A phenylalanine on a helix sits among the isoleucines and glutamates of this site on the target, an addiction module antidote protein of the HigA family. The binder is a nanobody. Nothing here is measured: structures and outcomes are all predicted.

Target sequence: MDTPITPGEILLEEYLKPMGISQNAMARAIGVAPRAINEIVHAKRSITPQMSMRFGVFFGQSEDFWHGIQVECDFRTLRKEAKKITEHVLPAESLMVSEDK

Starting nanobody: EVQLVESGGGLVQAGDSLRLSCTASGRTSDISHMAWFRQAPGKEREFVSVILLLVGVGDYADSVRGRFSISADSAKNTVYLQMNSLKPEDTAVYYCAVLPSGVPVRRWKSGDGGHWGQGTQVTVSS

Predicted complex (target, then binder):
């Protein structure tokens, strides 16, 4: 059973550390508070579309690449709980009302 | 040391599809990204697509976005490039690459390190 990977782990371990870039230096380069980068790294904040655009310019990637990573990681995490999340969800047709004459 | 073997190239007509494969062997445990580049005659090698293997998320050059799709099979150490709606402009030798971590893939040059396959020819006739 694999531990869920987070976008913050990817940012730190696959990009910042190998590139020798500190979180503070990245924050300055993309015009955000250091707290924003730190919270993403520690999985306390999601990567929004706006942040994904900033990351795209910074890393030379498309504007939606990091938001795509966030979405993929979120679903990988939630699939482990899929039964609990959906066990009480009714299909829409169960709420449809038959018309009386 | 990593070895990369591409396959799946060929001659097709405009509008057709092809699927390229790249299988990595050797020291594969440290591979973070795998990419496709292409080189047309008389032109520089250009970025096509990359996949972050850990989560299977890909990125694309603007010229192929919406037509090409990259995916991976981690169990086989294999990356695929599905090429749909092919155009004569897509004619090139396609190279699989394993990039150094942290190098901006869209600006990566062959002199920046990494490992390359031998290439597979894709020819799209009008």
């Amino acid at each position: 059973m694999d531990t869920p990977i987070t976008p913050g782990e990817i940012l730190l371990e696959e990009y910042l550390k190998p590139m020798g870039i500190s979180q503070n230096a990245m924050a300055r380069a993309i015009g955000v508070a250091p707290r924003a980068i730190n919270e993403i790294v520690h999985a306390k904040r999601s990567i929004t579309p706006q942040m994904s655009m900033r990351f795209g310019v910074f890393f030379g990637q498309s504007e939606d690449f990091w938001h795509g990573i966030q979405v993929e990681c979120d679903f990988r995490t939630l699939r482990k709980e899929a039964k609990k999340i959906t066990e009480h969800v009714l299909p829409a047709e169960s709420l449809m009302v038959s018309e009386d004459k | 040391e990593v070895q990369l073997v591409e396959s799946g190239g060929g001659l097709v007509q405009a509008g057709d599809s092809l699927r390229l494969s790249c299988t990595a062997s050797g020291r594969t445990s440290d591979i973070s990204h795998m990419a496709w580049f292409r080189q047309a005659p008389g032109k520089e090698r250009e970025f096509v697509s990359v996949i972050l293997l850990l989560v299977g998320v890909g990125d694309y050059a603007d010229s192929v976005r919406g037509r090409f799709s990259i995916s991976a099979d981690s169990a086989k150490n294999t990356v695929y490039l599905q090429m749909n709606s092919l155009k004569p402009e897509d004619t090139a030798v396609y190279y699989c690459a394993v990039l150094p971590s942290g190098v901006p893939v869209r600006r990566w040059k062959s002199g920046d390190g990494g490992h390359w396959g031998q290439g597979t020819q894709v020819t799209v006739s009008s």

At the start, the binder's CDR2 lies against that phenylalanine, target Phe65, while CDR1 reaches target Glu14 and Tyr15. All mutations are in the binder and are made on the parent, the best design so far.

## Design 1: S32H and D59S

In the parent, Ser32 (CDR1) hydrogen-bonds to target Glu14, and Asp59 (CDR2) bonds to the side chain and backbone of target Ser62 while resting on Phe65. Modeled together, S32H and D59S appear to impair binding severely.

The pose shifts: His32 lands on target Phe65, Ser59 grazes target Pro18, and binder His33 leaves target Tyr15. Losing two polar anchors probably lets the nanobody slide.

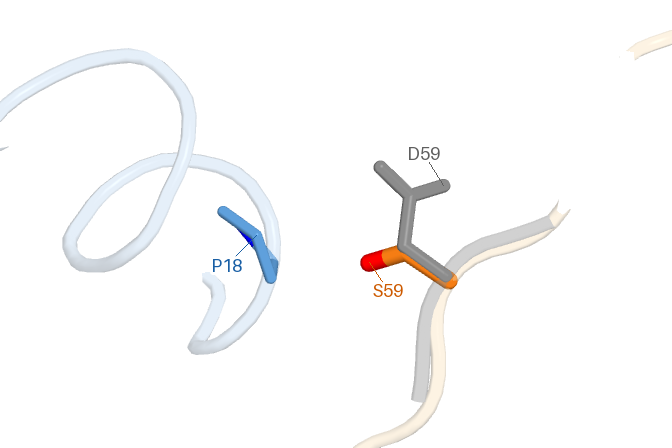
D59S near target Pro18, with the old binder laid onto the new pose (old side chain gray, new orange, target blue). In every panel, a dashed line is a polar contact in that particular model; the text counts only contacts that most of the models share.

## Design 2: G58I and R107P

Gly58 (CDR2) brushes target Phe65, and Arg107 (CDR3) skims target Val57 through Gly60. With G58I and R107P, the binder is predicted to hold the target more loosely.

Ile58 gains no real packing, and Pro107 has no lasting contact. Both restrict the backbone, which may distort the loops.

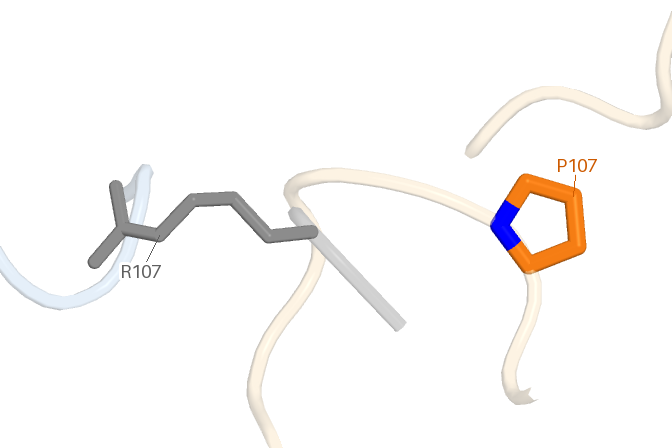
R107P, with the old binder laid onto the new pose and no target residue close enough to draw.

## Design 3: D59Q and R106W

D59Q replaces the aspartate bonded to target Ser62, and R106W a CDR3 arginine lying against target Gly60 and Gln61. Computed binding comes out weaker than for the parent.

Trp106 adds packing with target Tyr15 and Phe59 and bonds to the latter's backbone. Gln59 touches target Gln61 and Phe65 but loses the Ser62 bonds, which may outweigh the tryptophan's gains.

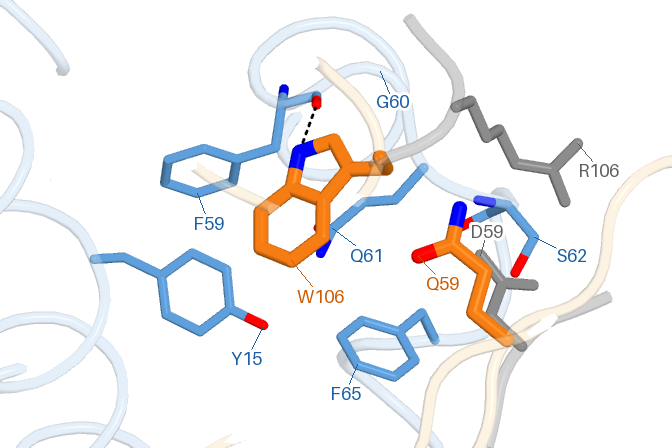
D59Q and R106W among target Tyr15, Phe59, Gln61, Ser62 and Phe65.

## Design 4: D59R and R107S

D59R reverses the charge facing target Ser62, while R107S shortens a side chain that only skims the target. In the model, the pair appears to impair binding greatly.

No reliable pose emerges, so new contacts cannot be read. Arginine's side chain cannot accept hydrogen bonds as aspartate's does, a plausible cause.

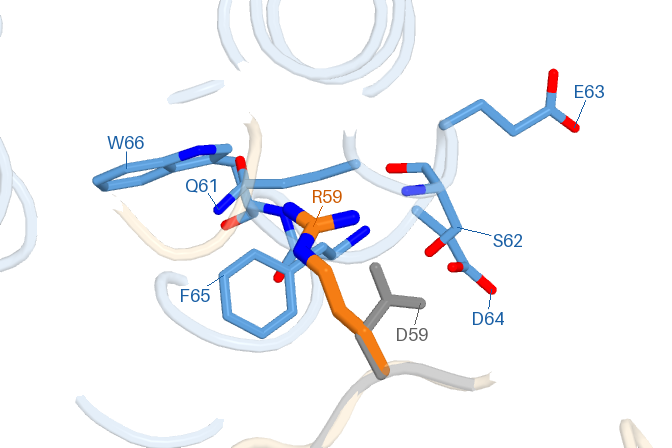
D59R laid onto the earlier design's pose, near target Ser62, Asp64 and Phe65.

## Design 5: S32M and V55A

Ser32 bonds to target Glu14. Val55 (CDR2) nestles against target Ile10 and Arg76, and its backbone bonds to that arginine. Carrying S32M and V55A, the nanobody is expected to bind far more loosely.

Its placement is uncertain. Methionine lacks the hydroxyl and alanine covers less hydrophobic surface, so either could be responsible.

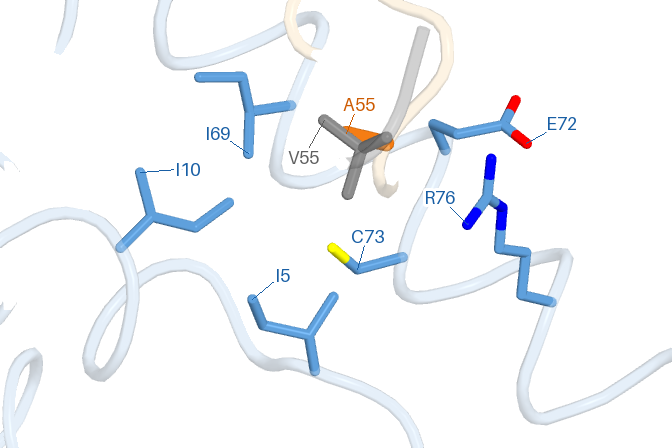
V55A with target Ile5, Ile10, Ile69, Glu72 and Arg76.

## Design 6: L52R and R106P

Leu52 (CDR2) contacts target Ile10 and Ile69, and Arg106 contacts target Gly60 and Gln61. With L52R and R106P, predicted binding comes out much weaker than for the parent.

The model settles on no trustworthy pose. A charge among isoleucines is likely costly, and proline may also bend CDR3.

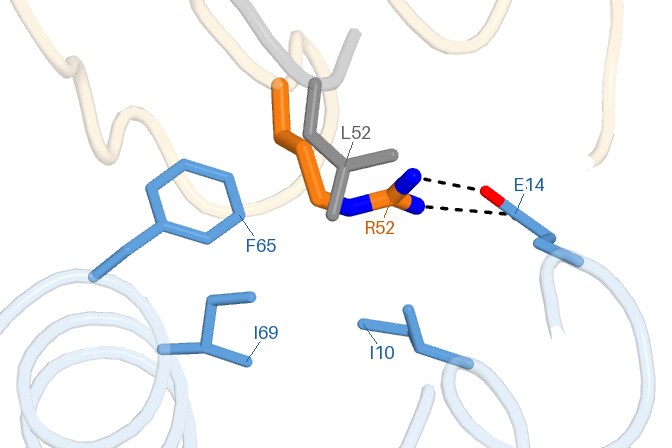
L52R with target Ile10, Glu14, Phe65 and Ile69.

## Design 7: G56Y and D59Y

Two tyrosines enter CDR2, replacing Gly56, which grazes target Arg76, and Asp59, the partner of target Ser62. As modeled, this appears to impair binding.

The nanobody takes a different pose in which neither ring keeps a contact. Loss of the aspartate's bonds is again a candidate cause, as is the added bulk.

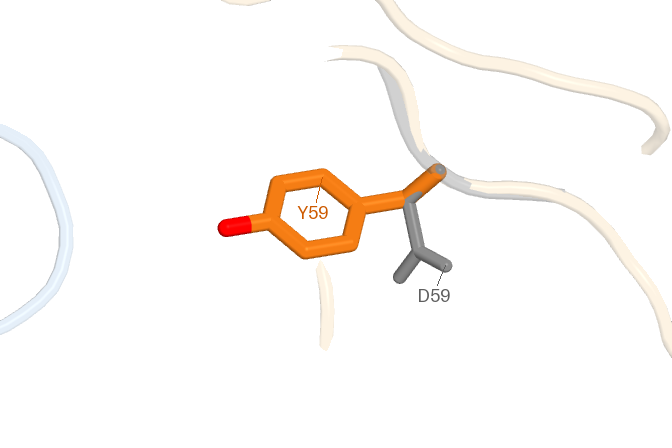
D59Y, with the old binder laid onto the new pose and no target residue in drawing range.

## Design 8: V57Y and R106S

Val57 (CDR2) fits against target Phe65, Gly68, Ile69 and Glu72, while Arg106 lies along target Gly60 and Gln61. For V57Y with R106S, the prediction is much looser binding.

Tyr57 loses target Glu72 but keeps its other neighbors, and Ser106 trades packing for a bond to the backbone of target Gly60. The helix surface over a glycine probably suits compact valine better than a large ring, though the two mutations are not separated.

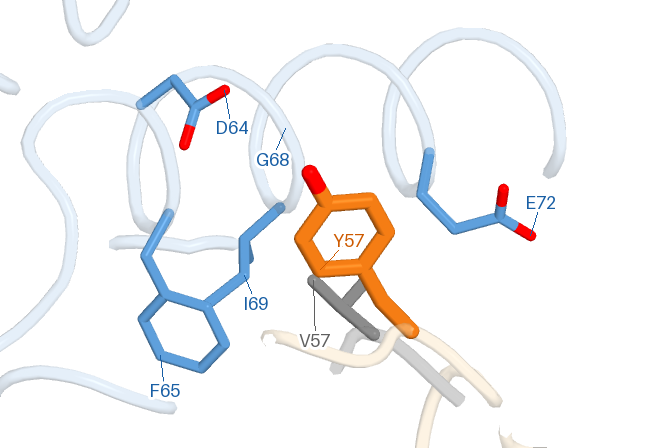
V57Y against target Phe65, Gly68, Ile69 and Glu72.

## Design 9: L54V and P104I

Leu54 (CDR2) touches target Ile5 and bonds through its backbone to target Arg76. Pro104 (CDR3) just reaches target Phe59. With L54V and P104I, computed binding comes out stronger, and this design becomes the parent.

Val54 keeps the leucine's contacts and adds target Ile10. Ile104 lightly meets target Met19, Phe59 and Gly60, and binder Arg106 gains a bond to the backbone of that glycine. A closer hydrophobic fit in either loop could explain the gain.

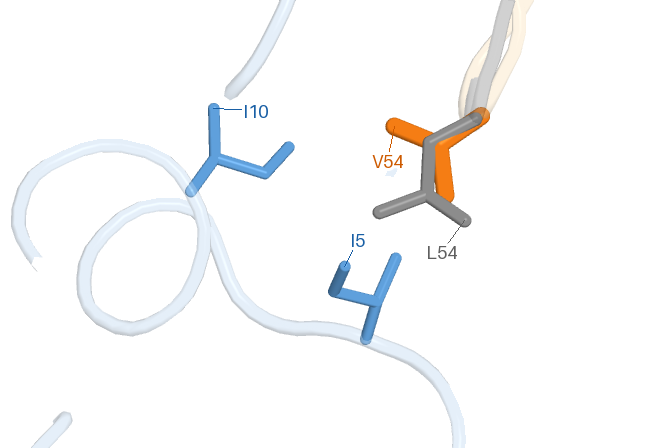
L54V beside target Ile5 and Ile10.

## Design 10: S101T and R106G

In this parent, Ser101 (CDR3) bonds to target Glu14 and rests on Pro18, while Arg106 engages target Gly60 and Gln61. Modeling S101T with R106G appears to leave binding about unchanged, and the parent stays.

Thr101 keeps only target Pro18, and Gly106 makes faint contact with target Phe59 and Gly60. Unless the mutations offset each other, the arginine seems to contribute less than its contacts suggest.

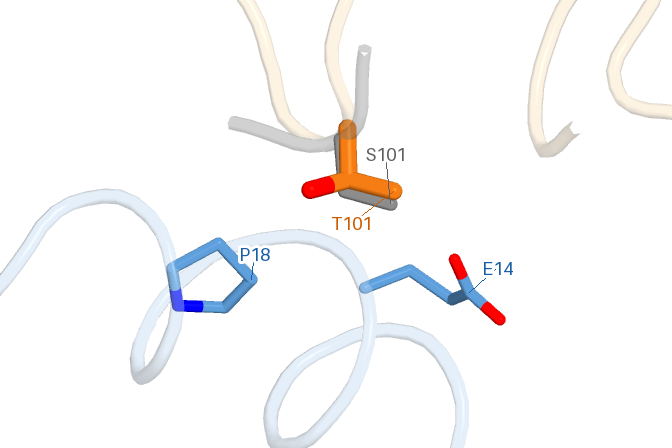
S101T beside target Glu14 and Pro18.

## Design 11: H33Q and W108L

His33 (CDR1) leans on and hydrogen-bonds to target Tyr15, whereas Trp108 (CDR3) has no regular target contact. With H33Q and W108L, the nanobody is predicted to bind more tightly, and both are carried forward.

Gln33 only grazes the tyrosine, and Leu108 stays off the target. Binder Ile104 picks up target Met19, and Arg106 gains a bond to target Ser62 while losing its Gly60 packing. Binder Leu52 leaves target Ile10 and Ile69. These mixed changes do not clearly explain the gain.

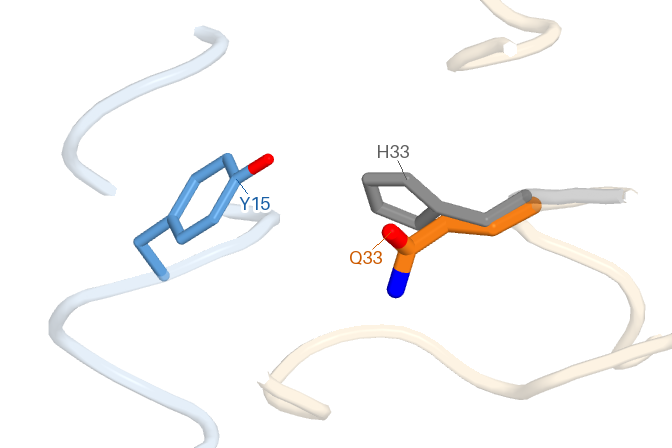
H33Q beside target Tyr15.

## Design 12: V57N and S101L

Val57 covers the target helix from Phe65 to Glu72, and Ser101 sits against target Glu14 and Pro18. With V57N and S101L, modeled binding comes out weaker than for the parent.

Leu101 keeps the serine's neighbors. Asn57 bonds to the backbone of target Gly68 and still touches Ile69, but gives up Phe65 and Glu72. Binder framework Arg65 also loses its salt bridge to target Asp64. A polar bond seems a poor exchange for hydrophobic cover here.

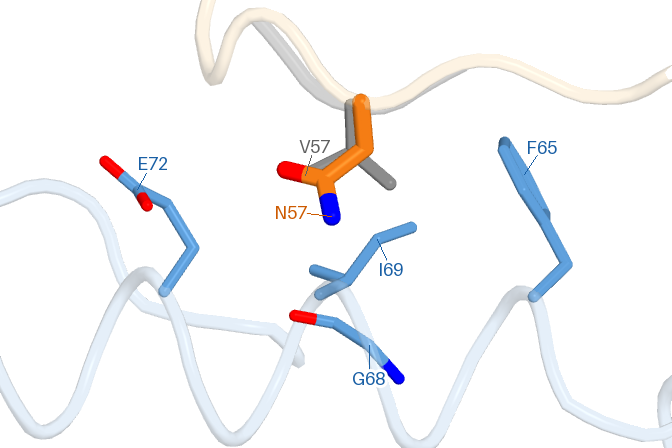
V57N with target Phe65, Gly68, Ile69 and Glu72.

## Design 13: G102N and R106S

Gly102 (CDR3) bonds backbone to backbone with target Glu14, and Arg106 bonds to target Ser62. Modeled here are G102N and R106S, which appear to impair binding.

Asn102 meets target Pro18 in place of that backbone bond, binder Ser101 slips off target Glu14, and Ser106 bonds to the backbone of target Gly60. Glycine may allow a close approach that a side chain prevents.

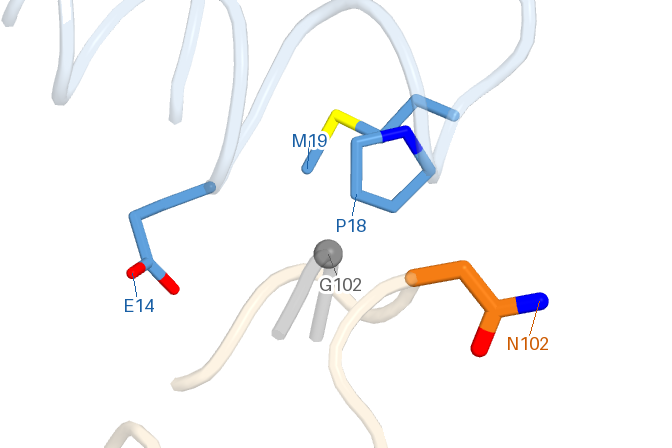
G102N near target Glu14, Pro18 and Met19.

## Design 14: V105P and G114A

Neither Val105 nor Gly114, both in CDR3, holds a contact with the target. With V105P and G114A, the binder is expected to grip more tightly, and it becomes the parent.

The new residues also stay off the target. Elsewhere, binder Leu52 gains target Phe65, Ile104 moves from target Met19 to Tyr15, and Arg106 meets target Gln61. Both mutations limit backbone freedom, so they may steady CDR3 in a useful shape.

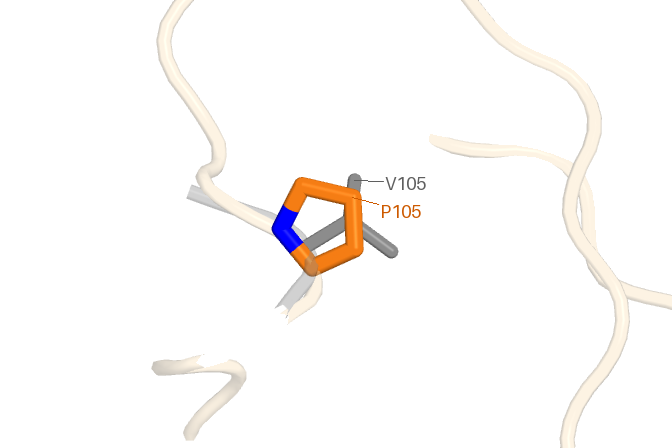
V105P, with no target residue near enough to draw.

## Design 15: L52Y and G56E

Leu52 now rests on target Phe65, and Gly56 brushes target Arg76. With L52Y and G56E, predicted binding comes out far weaker than for the parent.

Tyr52 keeps the phenylalanine, Glu56 forms no salt bridge with the arginine, and binder Val55 loses target Glu72. Such small changes hardly explain the drop; crowding or backbone strain in CDR2 is possible.

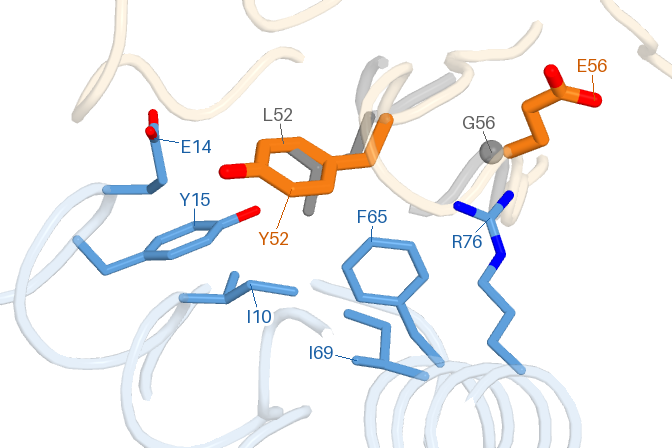
L52Y and G56E with target Ile10, Tyr15, Phe65, Ile69 and Arg76.

## Design 16: L52V and G102K

L52V shortens the leucine on target Phe65, and G102K replaces the glycine bonded to the backbone of target Glu14. This design is predicted to bind much more loosely.

Val52 still reaches the phenylalanine. Lys102 lies on target Pro18 without the backbone bond, and binder Ser32 and Ser101 also lose target Glu14. New contacts from binder Gln33 to target Tyr15 and from Ile104 to target Met19 apparently fail to compensate. The resemblance to design 13 points toward the lost glycine, though Val52 may contribute.

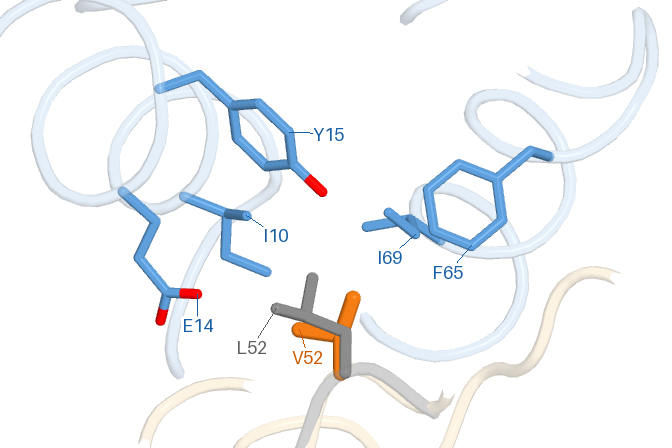
L52V with target Ile10, Glu14, Tyr15, Phe65 and Ile69.

## What this target wants

The best overall is design 14, which carries H33Q, L54V, P104I, V105P, W108L and G114A. It is predicted to bind far better than the start, with a confidently modeled interface.

Final sequence: EVQLVESGGGLVQAGDSLRLSCTASGRTSDISQMAWFRQAPGKEREFVSVILLVVGVGDYADSVRGRFSISADSAKNTVYLQMNSLKPEDTAVYYCAVLPSGVIPRRLKSGDGAHWGQGTQVTVSS

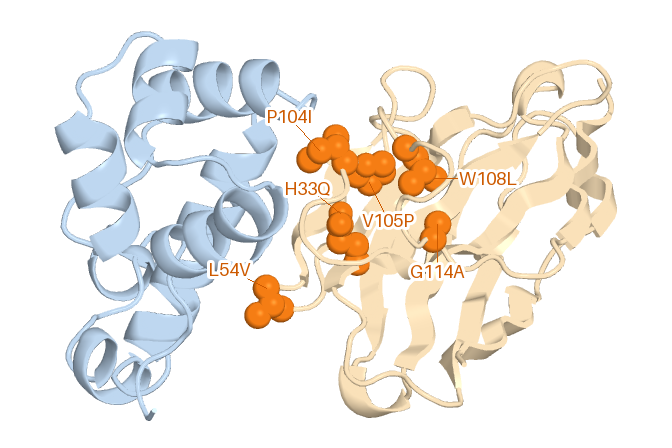
The final complex, with the target pale blue, the binder pale orange and side chains that differ from the start as orange spheres.

The predictions favor modestly sized aliphatic side chains in CDR2: Leu52 on target Phe65, Val57 along the same helix, and Val54 and Val55 over target Ile10 with their backbones bonded to Arg76. Polar anchors flank this patch. Binder Asp59 and Arg65 hold target Ser62, with the arginine also pairing with target Asp64, while the small residues Ser32, Ser101 and Gly102 hold target Glu14. In CDR3, Ile104 covers target Tyr15 and Phe59, a stiffer backbone may help, and Arg106 seems less essential.

Because mutations come in pairs, advice on any one position is an inference. The predictions argue against replacing binder Asp59, Leu52 or Gly102, against a bulky or polar residue at binder position 57, and against assuming that added contacts mean a better design.